A nanobody against a DNA-binding protein from Actinomycetes

The surface covered by this nanobody lay on a DNA-binding protein from Actinomycetes, possibly a single domain of it, and had two chemically different parts. One was a helix with exposed methionine, leucine and threonine side chains. The other was a neighbouring region of strands and loop rich in lysine and arginine. All structures and outcomes described here were computed, and none was tested in the laboratory.

Target sequence: MTTTVIARKWHTTAEVAQMLGYGLSKTKMLVLTGEIRSIKDGRNRRILPRWVDEYVERLAREAEEQWSA

Starting nanobody: DVQLVESGGGLVQAGGSLRLSCAASGFTFSKYNMYWGRQAPGKGREWVSGISYDSDMTAYASSVKGRFTISRDNAKNTLYLQMNNLKPEDTALYYCAKDRRSSSDYYTGFGLPYWGQGTQVTVSS

Predicted structure:
Amino acid sequence: MTTTVIARKWHTTAEVAQMLGYGLSKTKMLVLTGEIRSIKDGRNRRILPRWVDEYVERLAREAEEQWSA
Amino acid sequence: DVQLVESGGGLVQAGGSLRLSCAASGFTFSKYNMYWGRQAPGKGREWVSGISYDSDMTAYASSVKGRFTISRDNAKNTLYLQMNNLKPEDTALYYCAKDRRSSSDYYTGFGLPYWGQGTQVTVSS
């Protein structure tokens, strides 16, 4: 039974792991360390899509800087 | 001044157990996520485990999950790592680490953690 009537504005850590193709453990560590930005709302951790994009863009930029050194 | 003092390392045979401690001072321990990292000879430093300020979230590297348990005691300002079923590949200098920003910052931001000096764990076969 699906209940997806309203599109979500926030992602969970598990959803972000799926988006990145990572395991949940790795994604939890990235969220805990702040490599992927998040906010805590009670027991829930919420992640905006653009914060995932910021992480990916930072990794790409760092890799490119290493190539051009 | 922030101080992180690791202890509990040593030499242990494969299959054995050790419990690491990290005594923290110079900051409000209960406001910060805390981590363990390690560095084996000839390798880069890697994250081992992390725990949120209130212990609601823990994370483990896949290589240690099921064998290691991170915990904290906010009343004693102490971080722990229980290491069971140790393997020779666990041999490393183990570091306690403090998050750069407090948990009250909604955006934890990119930044390097504060690291302690480390405690040596050596696992013989």

In the starting model, binder Tyr35, Trp47, Met57 and Ala59 covered the target helix from Lys28 to Thr33, with Tyr35 hydrogen-bonded to the backbone of target Leu32. Binder Lys65 made a hydrogen bond to target Ser25. In the binder's CDR2 loop, Asp54 and Asp56 formed salt bridges with target Lys40, and Asp56 also paired with target Arg43. From CDR3, Tyr106 rested against target Ile39. This design was the first reference, and a mutant replaced the reference only if predicted to bind more tightly.

The Y106W mutant was predicted to bind about as tightly as the reference. The tyrosine had lain against target Ile39, whereas the larger tryptophan found no lasting partner. That contact apparently contributed little, and the mutation was not kept.

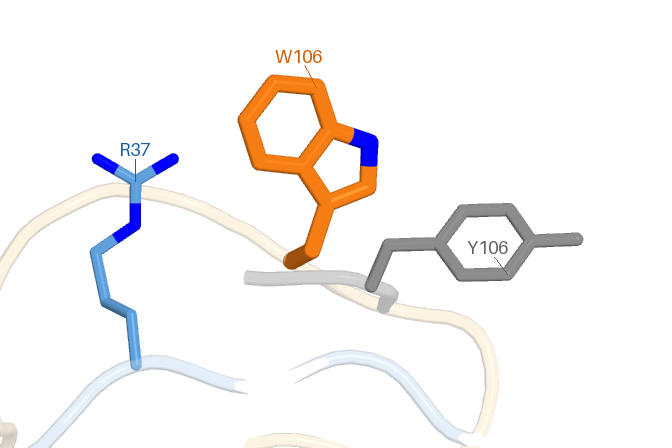
Y106W near target Arg37, with the old binder laid onto the new pose, the old side chain in gray, the new one in orange and the target residue in blue. Each close-up shows one of several predicted models, with close polar atoms joined by dashes; the text counts only contacts that most of the models share.

Y106D also left the predicted binding essentially unchanged. The short, charged aspartate gave up the contact with target Ile39 and formed no steady salt bridge, despite the basic character of this region. An aromatic ring seemed dispensable here, and a negative charge offered no advantage.

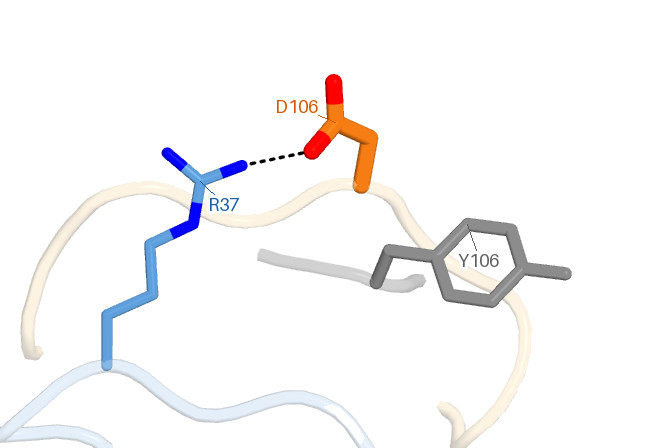
Y106D and target Arg37, with the old binder superimposed on the new pose.

The combination N33W, Y35H and D99W was predicted to bind more weakly. In the reference, binder Asn33 and Asp99 only grazed target Leu32, while binder Tyr35 bonded to its backbone and covered both it and target Thr33. The mutant could not be placed on the target with confidence. Two tryptophans may have crowded the leucine, or histidine may have been too short to replace tyrosine, but the effects could not be separated.

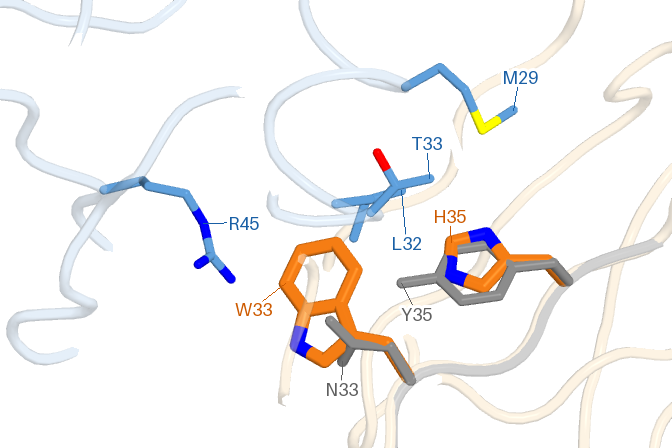
N33W and Y35H, laid onto the reference pose, with target Met29, Leu32, Thr33 and Arg45.

With Y107M, predicted binding stayed about the same. This CDR3 tyrosine had brushed target Arg37, Ser38 and Ile39, and methionine retained only a marginal contact with Arg37. The ring was probably too loosely engaged in this design for its removal to matter.

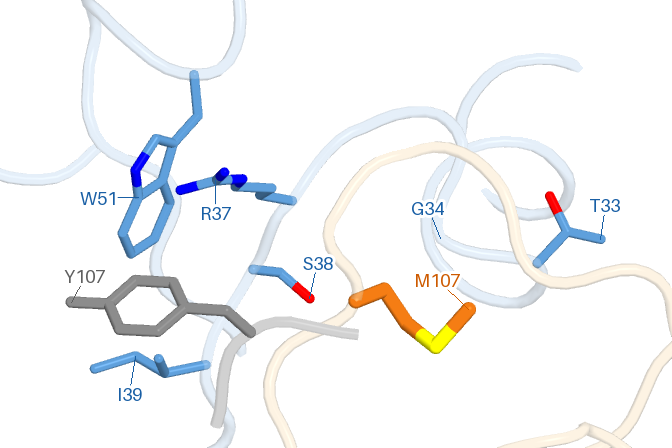
Y107M among target Thr33, Gly34, Arg37, Ser38, Ile39 and Trp51.

A mutant carrying N33I, Y53E and M57D was predicted to bind more weakly. Binder Met57 had nestled against target Lys28, Val31 and Leu32, while binder Asn33 and Tyr53 lightly touched target Leu32 and Lys40, respectively. No reliable binding geometry emerged for the mutant. Placing a carboxylate on a largely nonpolar patch is costly because it must shed water, so M57D was a plausible cause, although either of the other mutations could have contributed.

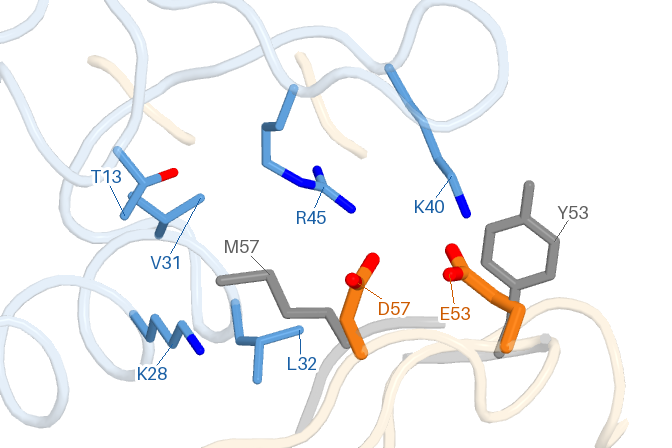
M57D and Y53E, laid onto the reference pose, with target residues including Lys28, Val31, Leu32, Lys40 and Arg45.

The Y106Q mutant was predicted to bind more tightly and became the reference. Where tyrosine had packed against target Ile39, glutamine only skimmed target Ser38 and Ile39. These contacts did not explain the gain, and removal of the ring was not a sufficient reason either, since aspartate had brought no benefit.

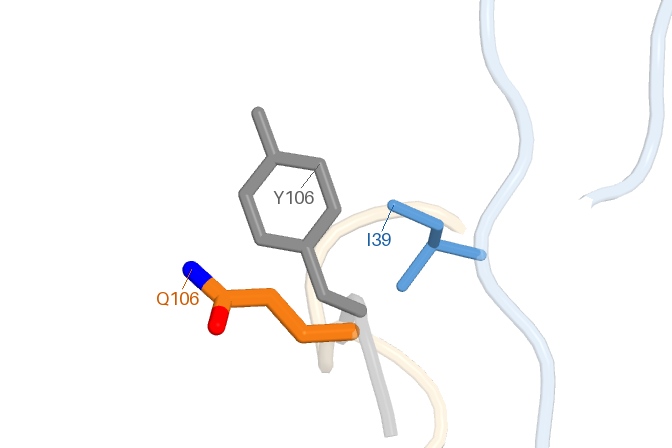
Y106Q beside target Ile39.

Adding S103G, T108Q and P113F gave a mutant predicted to bind far more tightly. None of the three original CDR3 residues had held a steady contact. Now binder Gly103 just reached target Lys40, binder Phe113 lay against target Thr33, and the backbone of binder Gln108 hydrogen-bonded to that of target Ser38. Unchanged residues joined in, with binder Gln106 bonding backbone to backbone with target Lys40 and binder Tyr107 bonding to target Arg37. In exchange, binder Asn33 lost a hydrogen bond to the backbone of target Leu32, binder Phe110 left target Gly34, and the bond from binder Lys65 to target Ser25 gave way to simple packing.

Main-chain bonds at alternate residues are typical of paired β-strands, which suggested that CDR3 had aligned along the edge of the target strand. Gaining a flexible glycine and losing a rigid proline may have helped, but this mutant alone could not apportion the credit. All three mutations were carried forward.

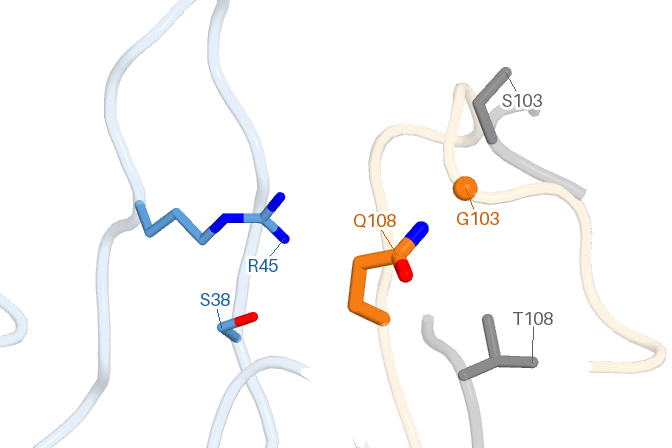
T108Q and S103G with target Ser38 and Arg45, the old binder laid onto the new pose.

The reversion Q108T was predicted to bind more weakly than this new reference. Threonine made no lasting contact, and the backbone bonds to target Ser38 and Lys40 both disappeared. So did the bonds from binder Tyr107 to target Arg37 and from binder Gly111 to target Thr33. New contacts from binder Met57 to target Val31 and from binder Arg101 to target Thr33 did not compensate. Because Gln108 bonded through its main chain, its side chain probably acted by favoring a loop shape that the β-branched threonine supported less well.

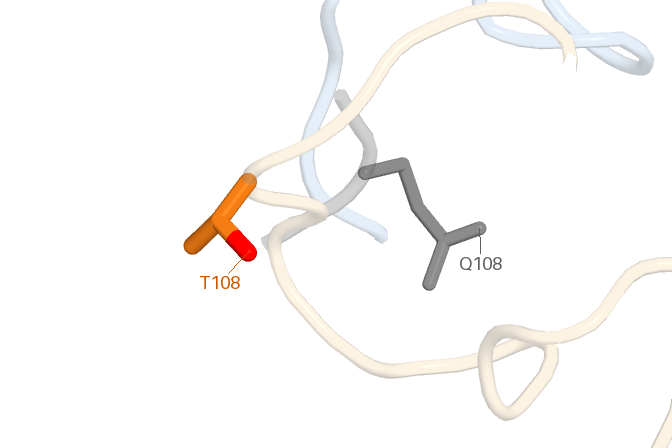
Q108T, with the old binder laid onto the new pose and no target residue near enough to draw.

The R100L mutant was predicted to bind more tightly. Neither arginine nor leucine at this CDR3 position made steady contact with the target, so the contacts offered no explanation. Removing a positive charge from a binder facing a basic surface might have helped, as might an effect on loop shape. Leu100 joined the four earlier mutations in the reference.

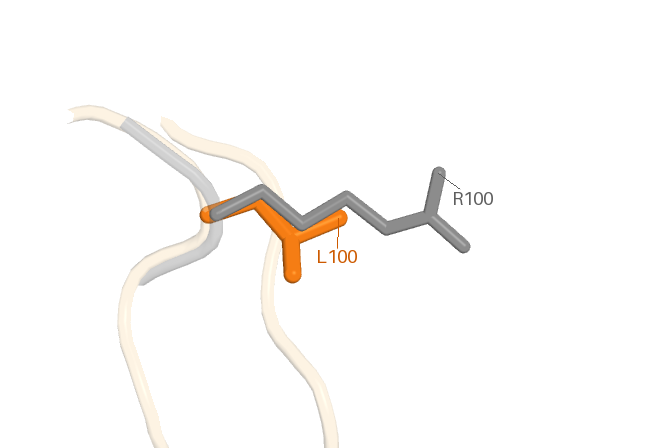
R100L, with no target residue close enough to be shown.

Q108T, made again in the presence of Leu100, was once more predicted to bind more weakly. The backbone bond to target Ser38 was replaced by a glancing contact with target Arg37, and binder Tyr107 no longer packed against target Arg37 and Ile39. Binder Arg101 gained a bond to the backbone of target Thr33, as before. Glutamine was thus preferred in both backgrounds and was retained.

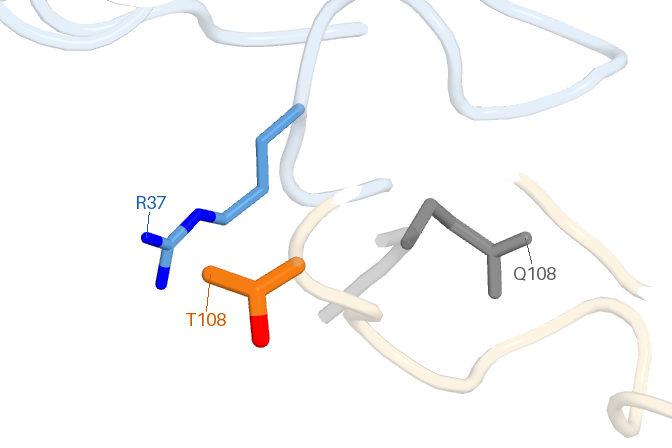
Q108T near target Arg37, with the old binder superimposed on the new pose.

For G109E, the prediction was weaker binding. Binder Gly109 had sat lightly against target Thr33, Gly34 and Arg37. Glutamate formed no steady contact, even with the arginine, and binder Tyr107 lost its packing against target Arg37 and Ile39, although binder Met57 picked up target Val31. The loop may have needed the small size or backbone freedom of glycine to lie close to the target.

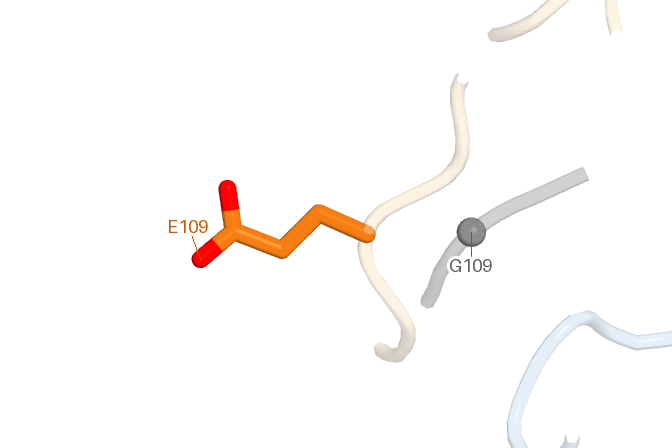
G109E, with the old binder laid onto the new pose and no target residue within drawing distance.

The Q106R mutant was predicted to bind about as well as the reference, which kept its glutamine. Arginine lost the packing against target Ile39 but preserved the main-chain bond to target Lys40. Such a bond can be made by many residue types, which probably explained why a longer, charged side chain was tolerated.

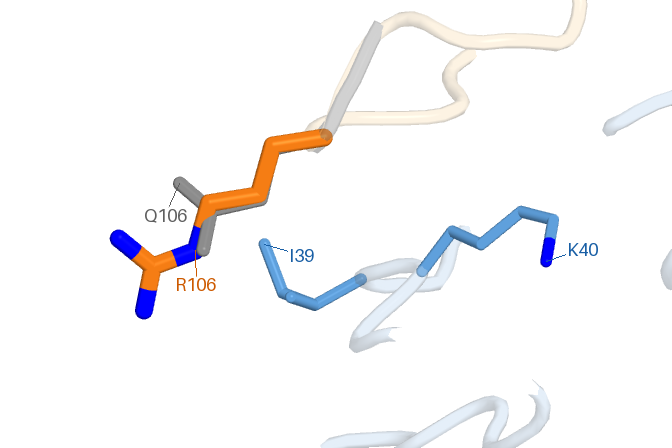
Q106R with target Ile39 and Lys40.

Together, G103A, Q108T and F113A produced a mutant predicted to bind far more weakly. The three positions lost their respective contacts with target Lys40, Ser38 and Thr33, and the hydrogen bonds from binder Gln106 to target Lys40 and binder Tyr107 to target Arg37 went too. The penalty exceeded that of Q108T alone, suggesting that binder Gly103, Phe113 or both also mattered.

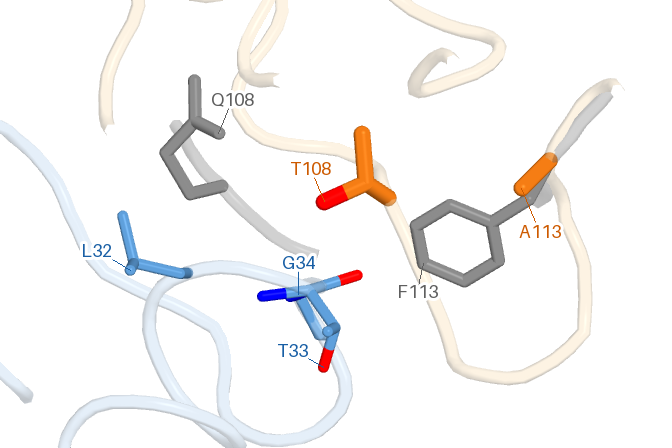
Q108T and F113A with target Leu32, Thr33 and Gly34, the old binder laid onto the new pose.

The D99Y mutant was predicted to bind much more weakly. Binder Asp99 had only a slight contact with target Leu32, and tyrosine held none. The losses spread across the interface: binder Arg101 no longer bonded to the backbone of target Leu32, binder Met57 left target Arg45, and binder Tyr107 left target Ile39. The small acidic residue may have supported a CDR3 conformation that a bulky ring disrupted.

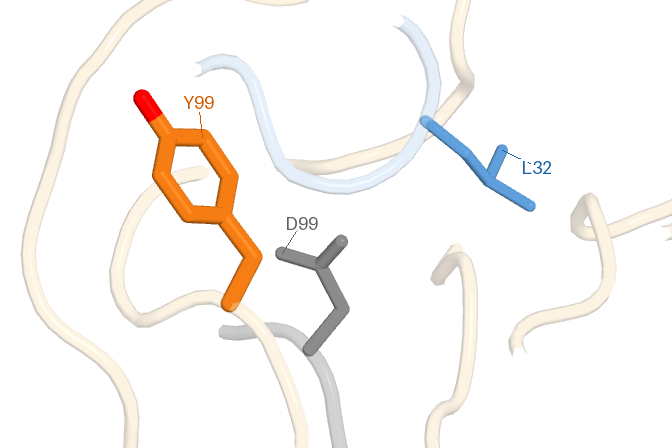
D99Y beside target Leu32.

With D56N, the nanobody was predicted to bind more weakly. In the reference, binder Asp56 formed salt bridges with target Lys40 and Arg45 and leaned on target Arg43. Asparagine made only a hydrogen bond to Arg43. Binder Asp54 also lost its salt bridge with target Lys40, which instead bonded to binder Tyr53, and binder Tyr107 slipped off target Ile39. Since asparagine is nearly the same size as aspartate, the result pointed to the negative charge as the useful property.

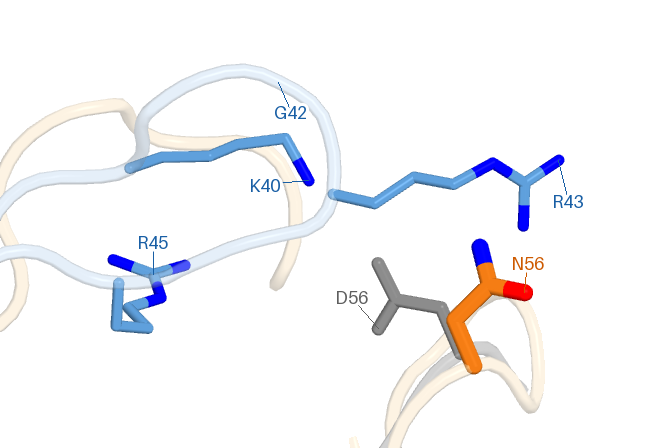
D56N among target Lys40, Gly42, Arg43 and Arg45.

F113K led to weaker predicted binding. The phenyl ring had covered target Thr33, whereas lysine hydrogen-bonded to that residue's backbone. Binder Asn33 gained packing against target Leu32, and binder Phe110 a backbone bond to target Gly34. However, binder Arg101 and Gly111 lost their bonds to the backbone of target Leu32 and Thr33, and binder Tyr107 parted from target Trp51. The new contacts were apparently worth less than the arrangement around the ring.

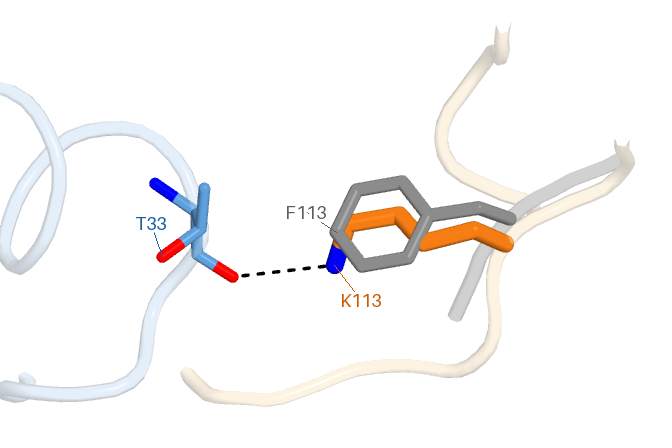
F113K beside target Thr33.

The N33K mutant was predicted to bind far more weakly. Asn33, in the binder's CDR1, had made only a faint contact with target Leu32, yet with lysine there the nanobody had no dependable placement on the target. A long, charged side chain may have been hard to accommodate beside the leucine, though there were no reliable contacts to confirm this.

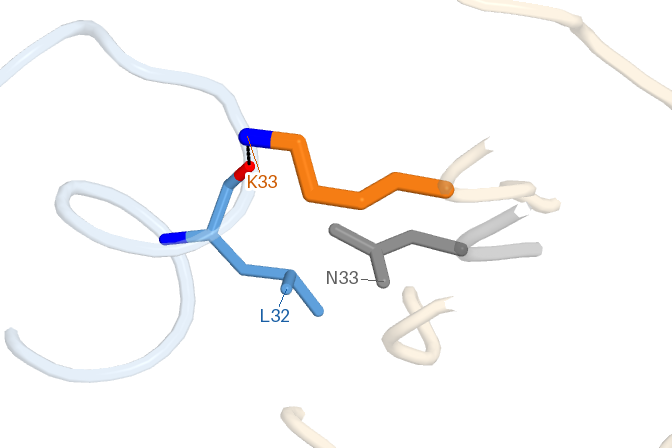
N33K near target Leu32.

N33I was likewise predicted to bind much more weakly, and the light contact with target Leu32 again gave way to an uncertain pose. Isoleucine is neutral and hydrophobic, so charge alone could not explain the sensitivity of this position. Both results fitted a need for a small polar residue, and suggested that replacing Asn33 may also have harmed the two earlier triple mutants that lacked it.

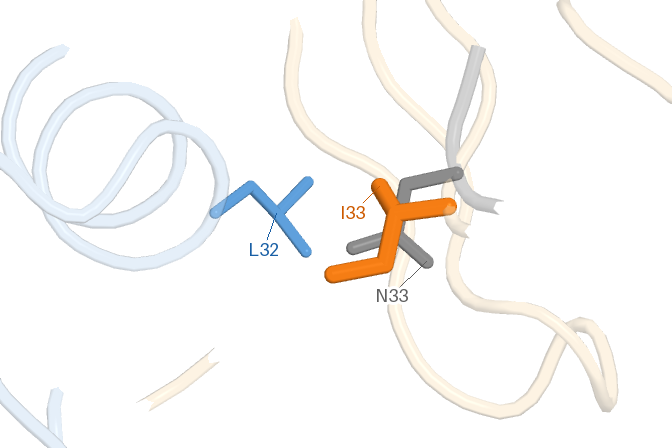
N33I near target Leu32.

The best design overall carried R100L, S103G, Y106Q, T108Q and P113F, all in CDR3. It was predicted to bind far more tightly than the starting nanobody, and its interface was modelled with moderate confidence.

Final nanobody: DVQLVESGGGLVQAGGSLRLSCAASGFTFSKYNMYWGRQAPGKGREWVSGISYDSDMTAYASSVKGRFTISRDNAKNTLYLQMNNLKPEDTALYYCAKDLRSGSDQYQGFGLFYWGQGTQVTVSS

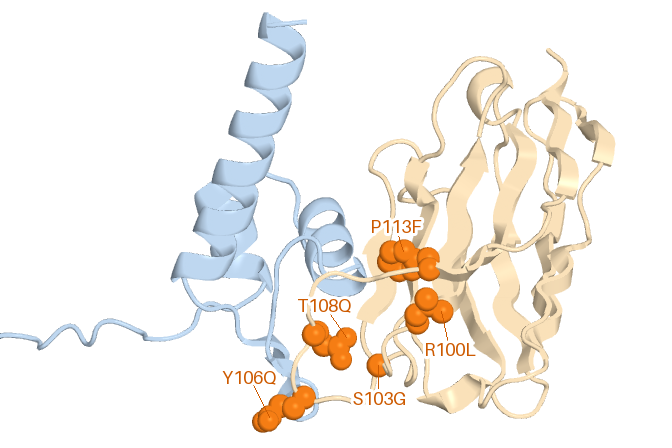
The whole final complex, with the target in pale blue, the binder in pale orange and the side chains that differ from the start as orange spheres.

Against this target, the predictions favored a binder that covered the helix with aromatic and nonpolar groups and met the basic patch with negative charge. Binder Tyr35, Trp47, Met57 and Ala59 supplied the helix contacts, although none was tested alone, and binder Phe113 suited target Thr33 better than lysine did. Aspartate was preferred to its neutral amide at binder position 56, facing target Lys40 and Arg45, with binder Asp54 alongside.

The predictions also favored a CDR3 whose main chain paired with target Ser38 and Lys40, with binder Tyr107 lying across target Arg37, Ile39 and Trp51. In the binder, that went with glutamine rather than threonine at 108, glycine at 109, leucine rather than arginine at 100, and glutamine or arginine at 106. Gly103 belonged to this arrangement, but its own effect was never isolated. The binder changes to avoid included lysine or isoleucine at 33, tyrosine at 99 and glutamate at 109. The small residues at these positions scarcely touched the target, yet replacing them weakened predicted binding, severely so for Asn33 and Asp99.